User: The target is the LRRCT domain of human NLR family member X1: VSEYWSVILSEVQRNLNSWDRARVQRHLELLLRDLEDSRGATLNPWRKAQLLRVEGEVRALLEQL

The starting nanobody is: DVQLVESGGGLVQPGGSLRLSCAASGFTSGLRTMGWFRQAPGKEREFIGSIFWIQGSAFYAVSEKGRFTISRDNSKNTLYLQMNSLRPEDTAVYYCAALASRGGDLFDYWGQGTLVTVSS

Backbone model:
Amino acid sequence: VSEYWSVILSEVQRNLNSWDRARVQRHLELLLRDLEDSRGATLNPWRKAQLLRVEGEVRALLEQL
Amino acid sequence: DVQLVESGGGLVQPGGSLRLSCAASGFTSGLRTMGWFRQAPGKEREFIGSIFWIQGSAFYAVSEKGRFTISRDNSKNTLYLQMNSLRPEDTAVYYCAALASRGGDLFDYWGQGTLVTVSS
């Protein structure tokens, strides 16, 4: 169900040196905003925890840029 | 009901071109991003590119840049993938997917897939 994010994040991580850093940064920031908005809105604690984990992965990638 | 329906797959010769379509329906106001993915037999699902629906900006996997173009038609809620210079290694089931907000949760939705075969 969460495969959309996982596939994209895996691709970015595998190819960090090949990507346009500014474009990747912008894209990940937009994704992170959407994840944060959903986590703030969800009432399901299991889903909230899952979103928090993915947010952590996105933030880690952003720091590597 | 939320639905993504891919179409346009088929058999094409190496060097050929093919345009895939993905019709999105049932999304009221929560659609955030849409993208194209593919999966060849025995391989993991692979990202091709995505578009942020509101902003319209596209983001491509590095390996696909230059041969594939993603576009959208906002009036039809349809995402397109134009594939050029096709090679046998592009043979895969191609999936349309969307990330959408519903009821305060963020969900990913996947189409059924459309098979593209590139073969002499």
């Amino acid at each position: 169900v969460s495969e959309y994010w996982s596939v994209i994040l895996s691709e970015v991580q595998r190819n960090l040196n090949s990507w346009d850093r500014a474009r990747v940064q912008r894209h990940l920031e937009l994704l992170l905003r959407d994840l944060e908005d959903s986590r703030g809105a969800t009432l399901n604690p299991w889903r909230k925890a899952q979103l928090l984990r993915v947010e952590g992965e996105v933030r880690a990638l952003l720091e590597q840029l | 009901d939320v639905q993504l329906v891919e179409s346009g797959g088929g058999l094409v010769q190496p060097g050929g071109s093919l345009r895939l379509s993905c019709a999105a329906s049932g999304f009221t106001s929560g659609l955030r991003t849409m993208g194209w993915f593919r999966q060849a037999p025995g391989k993991e699902r692979e990202f091709i590119g995505s578009i942020f629906w509101i902003q319209g900006s596209a983001f491509y996997a590095v390996s696909e840049k230059g041969r594939f173009t993603i576009s959208r038609d906002n009036s039809k809620n349809t995402l397109y993938l134009q594939m050029n210079s096709l090679r046998p290694e592009d043979t895969a089931v191609y999936y349309c997917a969307a990330l959408a907000s519903r009821g305060g949760d963020l969900f990913d939705y996947w189409g059924q897939g459309t098979l593209v075969t590139v073969s002499s």

Where is the site?

Reply: It is a mostly helical surface, with the target's Y4, W19, H27 and several leucines alongside its charged R26, D34 and R47. Numbering runs sequentially along each chain, not by an antibody scheme. All structures and binding effects here are predictions, not measurements.

User: With the starting nanobody as the template, do F59I and D108K weaken or strengthen its grip?

Reply: They weaken the predicted grip, so the template stays. CDR2 loses an aromatic ring and CDR3 has a charge reversed, but neither version docks convincingly enough for contacts to explain why.

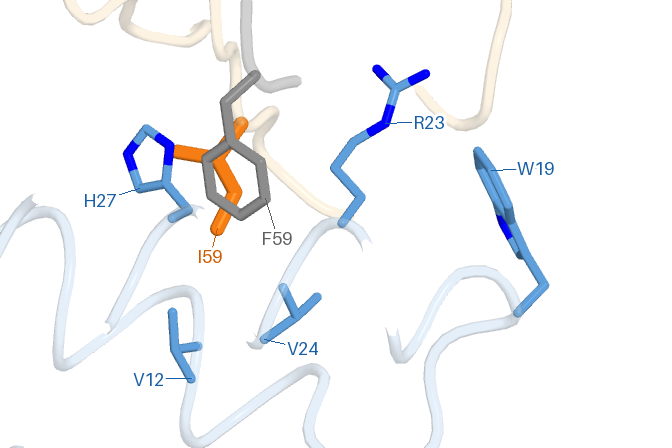
F59I is shown with target W19, R23 and H27, with the old side chain gray, the new one orange and target residues blue. Only one of the repeated predictions is pictured each time, with dashes for its possible hydrogen bonds; the text goes by what most predictions agree on, which may be fewer bonds.

User: How do Q55F and L99M affect recognition of the target?

Reply: Predicted recognition suffers, and both are dropped. CDR2 gains a ring and CDR3 a more flexible side chain, but the binder's placement remains too uncertain to interpret.

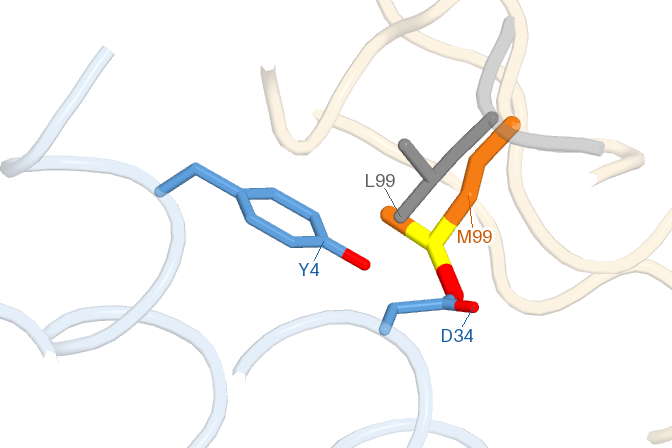
L99M is shown with target Y4 and D34, the old binder overlaid on the new pose.

User: Categorise F52H with Q55E: affinity-enhancing, reducing or neutral?

Reply: Slightly enhancing, as predicted, and this becomes the template. A credible pose emerges, with both CDR2 residues engaged: H52 rests on target L30, and E55 forms a salt bridge with target R26. The charge pairing may help settle the loop, though neither mutation is tested alone.

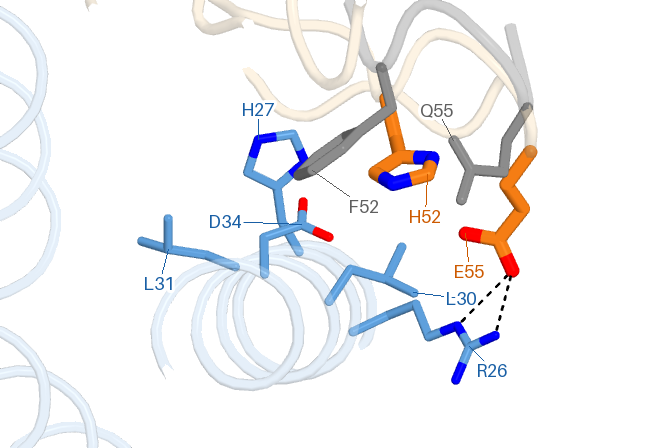
F52H and Q55E are shown with target R26, L30 and D34.

User: Do S57D and F107E loosen or tighten the grip?

Reply: Neither: the modelled grip is essentially unchanged, and the template stays. In CDR2, S57 grazes target H27, whereas D57 meets target L30 and pairs with target R26. CDR3 position 107 only brushes target R47 either way. Other polar contacts form, but binder D105 loses its salt bridge to target R47, perhaps cancelling the gains.

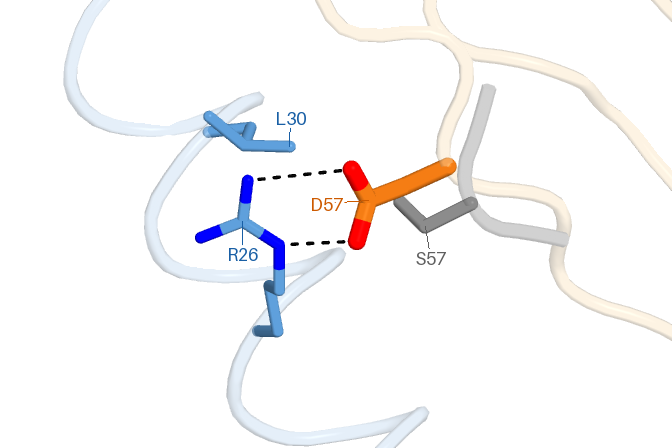
S57D is shown with target R26 and L30.

User: What do A97F and D108K do to recognition?

Reply: It is predicted to suffer, so neither is kept. In the template's CDR3, A97 lies against target Y4, and D108 against target S2 and Y4. The variant has no reliable pose. Crowding by the new ring or the charge reversal could be responsible.

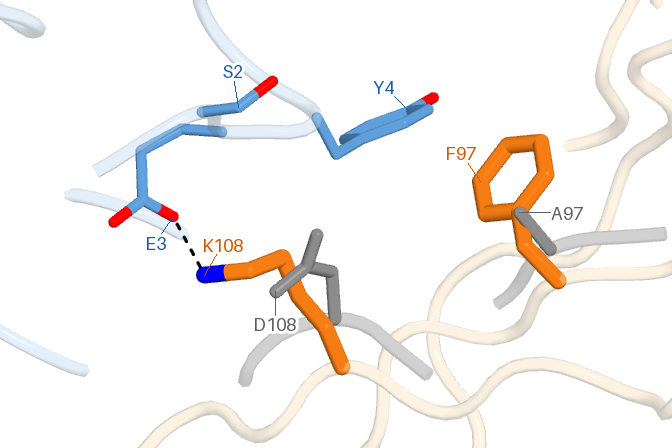
A97F and D108K are shown with target S2, E3 and Y4.

User: How would you classify R32H with F107D for affinity?

Reply: Enhancing, in the prediction, and both enter the template. In CDR1, H32 keeps arginine's contact with target D34 and adds target L31, while binder T33 and S50 gain hydrogen bonds to target Y4. Position 107 stays peripheral, skimming target S2 instead of R47. The compact histidine may fit better, but the credit belongs to the pair.

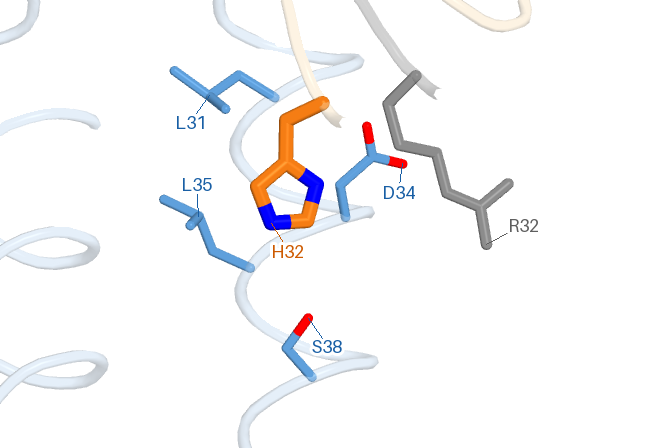
R32H is shown with target L31 and D34.

User: Do H32R and A58T weaken or strengthen the grip?

Reply: They weaken the computed grip and are discarded. R32 makes a salt bridge with target D34 but leaves target L31, and CDR2 position 58 still hardly reaches target R23. The pose shifts, and binder T33 and M34 lose hydrogen bonds to target Y4, which may outweigh the new bridge.

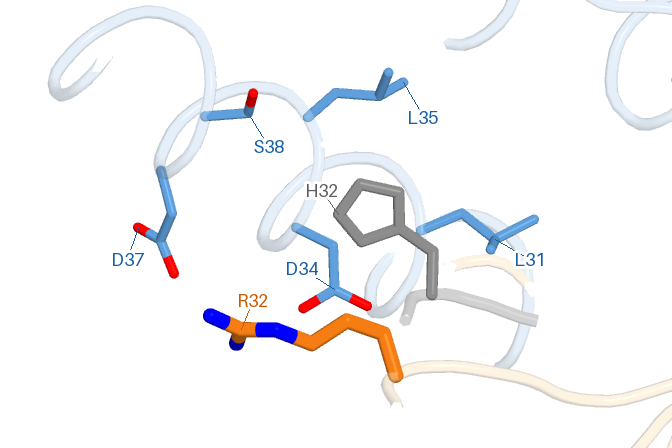
H32R is shown with target L31, D34 and D37.

User: How does recognition respond to H32R with S101L?

Reply: Predicted recognition suffers, and the template stands. R32 exchanges contact with target L31 for salt bridges to target D34 and D37. In CDR3, L101 leans on target S38, which serine only grazes. The same hydrogen bonds to target Y4 disappear, a plausible cost.

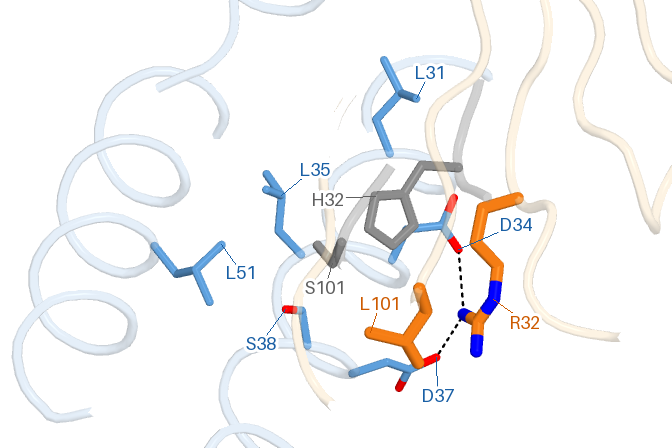
H32R and S101L are shown with target D34, D37 and S38.

User: Which affinity category fits H32R with S57D?

Reply: Probably reducing, by the prediction, so neither carries forward. R32 again pairs with target D34 and D37, and position 57 goes from glancing contacts to a salt bridge with target R26. Those attractions seem not to repay losing the contact with target L31 and the hydrogen bonds to target Y4.

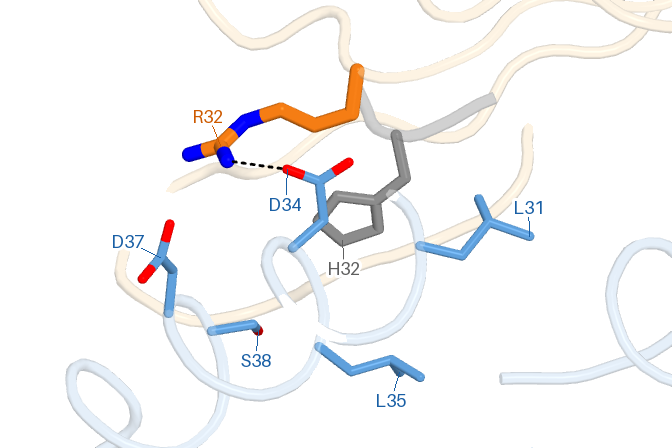
H32R is shown with target L31, D34 and D37.

User: What is the effect of F59H and L99W on recognition?

Reply: Modelled recognition looks essentially the same, so the template stays. F59 touches target I8, R23, V24 and H27; in a shifted pose, H59 hydrogen-bonds to target H27 and D34. The larger W99 keeps leucine's contact with target Y4 and extends to target W5, R47 and L51. Binder H32 leaves target L31 and D34, suggesting an even trade.

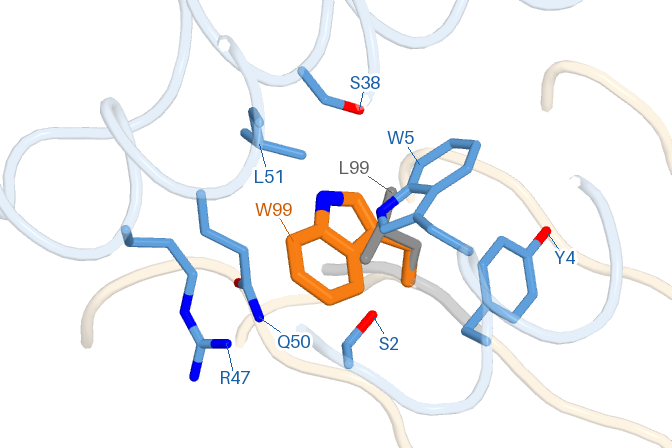
L99W is shown with target Y4, W5, R47 and L51, the old binder overlaid on the new pose.

User: Are F59M and D107Y together affinity-enhancing, reducing or neutral?

Reply: Neutral, as computed, and the pair is not adopted. M59 keeps target V24 and H27 but gives up target I8 and R23. Y107 brushes target R47 rather than S2, so its ring finds little to hold.

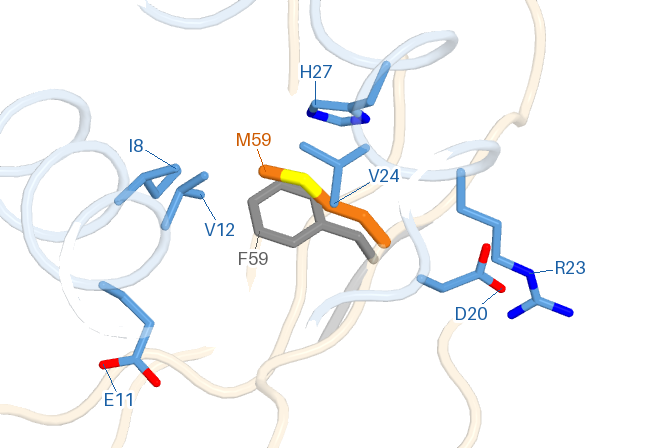
F59M is shown with target I8, R23, V24 and H27.

User: Do S101T and L106S weaken or strengthen the grip?

Reply: They probably weaken the predicted grip, and are left out. In CDR3, L106 sits against the target's hydrophobic L35 and V54, whereas the small, polar S106 moves to target T42 as the pose shifts. Position 101 goes from skimming target S38 and L51 to resting on target A41. Losing the leucine's packing is a plausible cause.

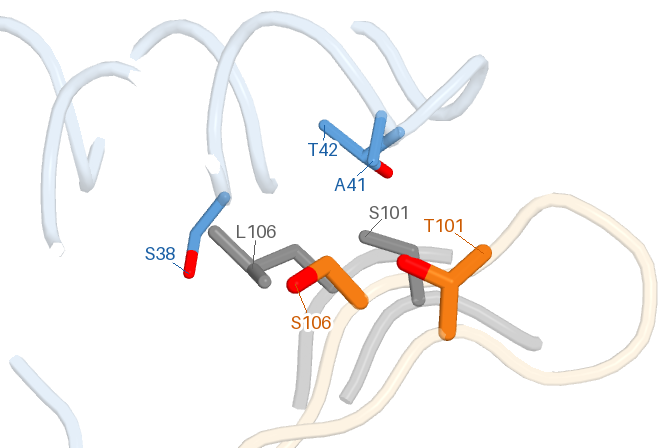
S101T and L106S are shown with target S38, A41 and T42, the old binder overlaid on the new pose.

User: How does F59M alone affect recognition?

Reply: Predicted recognition improves, giving a new template. M59 again keeps just target V24 and H27, but framework F47 and V62 gain contact with target W19, and the backbone of binder S57 hydrogen-bonds to target H27. Some other contacts go, yet flexible methionine may let its neighbours settle better. The comparison suggests that D107Y offsets this benefit in the paired round.

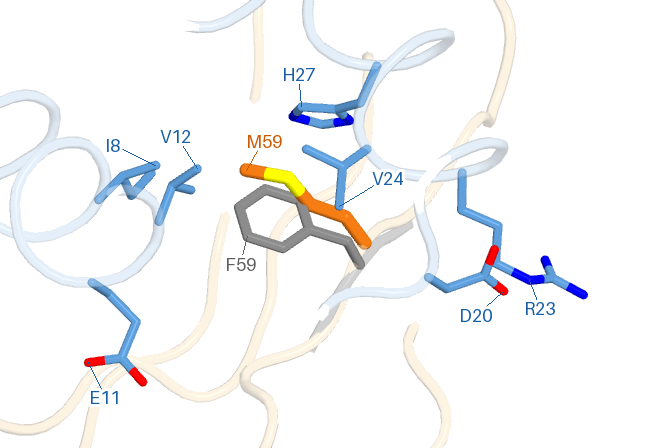
F59M is shown with target I8, R23, V24 and H27.

User: How do you categorise T33S with H52Y?

Reply: Strongly affinity-reducing in the prediction, so the template holds. In CDR1, S33 preserves threonine's hydrogen bond to target Y4. Y52 still meets target L30, but replaces histidine's hydrogen bond to target D34 with one to the backbone of target H27. The bulkier ring is the likelier culprit, though T33S may contribute.

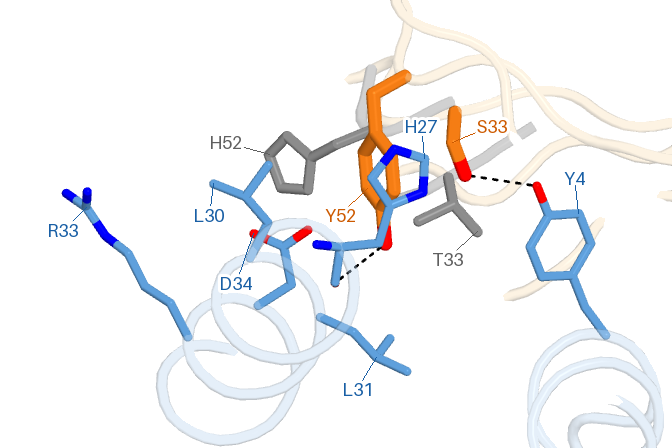
T33S and H52Y are shown with target Y4, H27, L30 and D34.

User: Do H32R and M59F loosen or tighten the grip?

Reply: They loosen the modelled grip greatly, and both are dropped. R32 adds a salt bridge to the existing contact with target D34, while F59 trades target V24 for W19 and R23. Binder T33 loses its hydrogen bond to target Y4, and binder F47 and H52 lose their packing against target W19 and D34 respectively. These indirect losses may explain the fall.

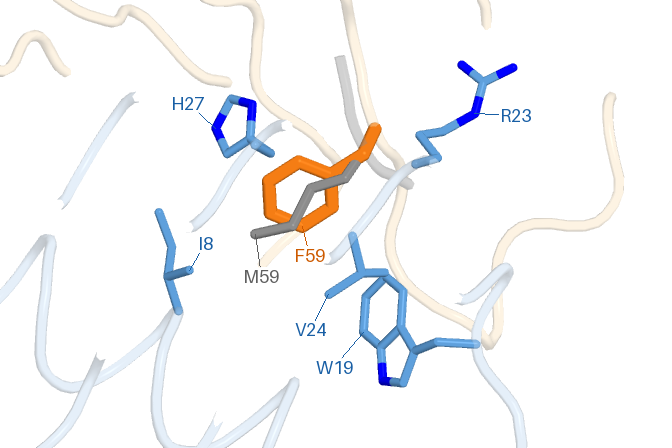
M59F is shown with target W19, R23, V24 and H27.

User: What happens to recognition with H32R and G103R?

Reply: It is predicted to suffer, leaving the template unchanged. Position 32 stays against target D34. In CDR3, the backbone of G103 hydrogen-bonds to target R47, whereas R103 merely grazes target T42. Glycine may allow a loop shape that arginine disfavors, but binder T33 also loses its bond to target Y4, so the cause is unresolved.

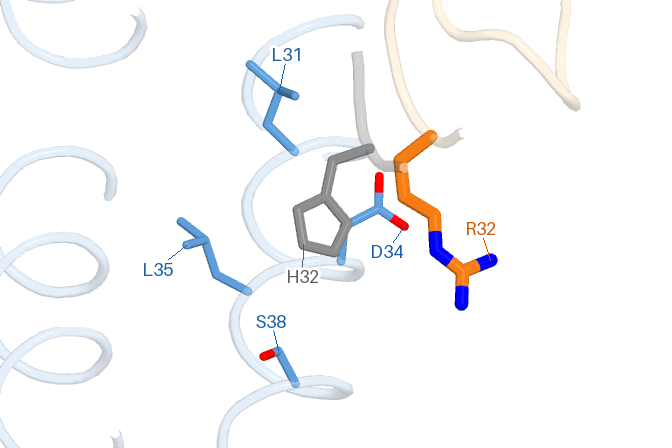
H32R is shown with target L31 and D34.

User: Is A58D affinity-enhancing, reducing or neutral?

Reply: Reducing, as computed, so alanine stays. A58 in CDR2 scarcely reaches target R23 and H27, while D58 forms a salt bridge with target R23. The contacts do not explain the decline.

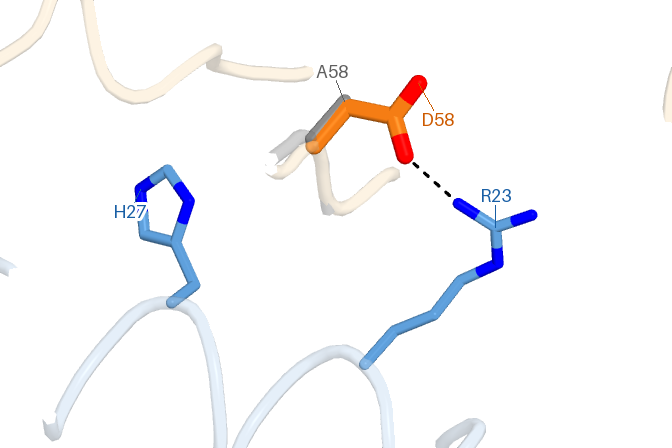
A58D is shown with target R23 and H27.

User: Does L106I weaken or strengthen the grip?

Reply: It weakens the predicted grip, so leucine stays. Both side chains touch target L51 and V54, but isoleucine meets target Q50 instead of L35, and binder D105 loses its salt bridge to target R47. Branching nearer the backbone may reposition CDR3, suggesting that shape matters here as well as hydrophobicity.

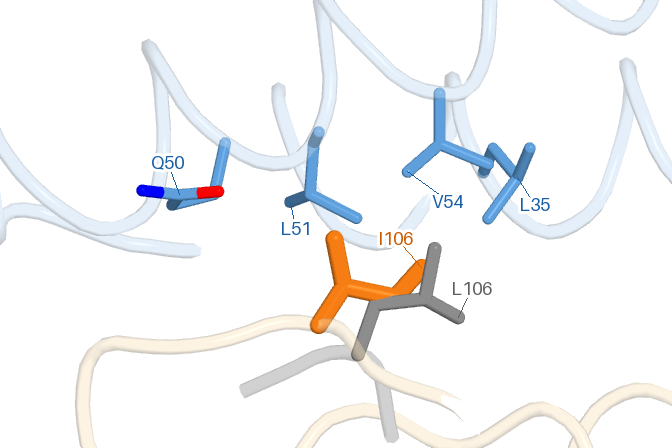
L106I is shown with target L35, Q50, L51 and V54.

User: Which design comes out best overall?

Reply: The template carrying R32H, F52H, Q55E, F59M and F107D. Its predicted binding is far better than the starting nanobody's, with moderate confidence in the interface.

Its sequence is: DVQLVESGGGLVQPGGSLRLSCAASGFTSGLHTMGWFRQAPGKEREFIGSIHWIEGSAMYAVSEKGRFTISRDNSKNTLYLQMNSLRPEDTAVYYCAALASRGGDLDDYWGQGTLVTVSS

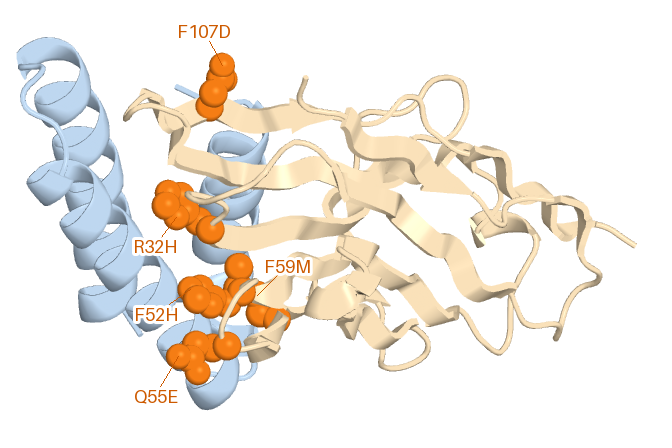
The whole final complex is shown with the target pale blue, the binder pale orange and side chains that differ from the start as orange spheres.

User: What does this target want from a binder?

Reply: The predictions favor enclosing target Y4, with hydrogen bonds from binder T33 and the G35 backbone, and packing from binder F37, A97, L99, D108 and W110. In CDR1 and CDR2, they favor compact histidines at 32 and 52 beside target D34, acidic E55 near target R33, and flexible M59 against target V24 and H27. Framework F47 and V62 cover target W19. In CDR3, they favor G103 and acidic D105 at target R47, and leucine at 106 against target L35, L51 and V54.

They disfavor A58D and L106I individually. Designs containing H32R, H52Y, A97F, G103R, D108K or, less certainly, L106S also fare worse, though those mutations appear only in pairs. An extra salt bridge is no assurance of better predicted binding: the favored designs preserve close packing and the hydrogen bonds around target Y4.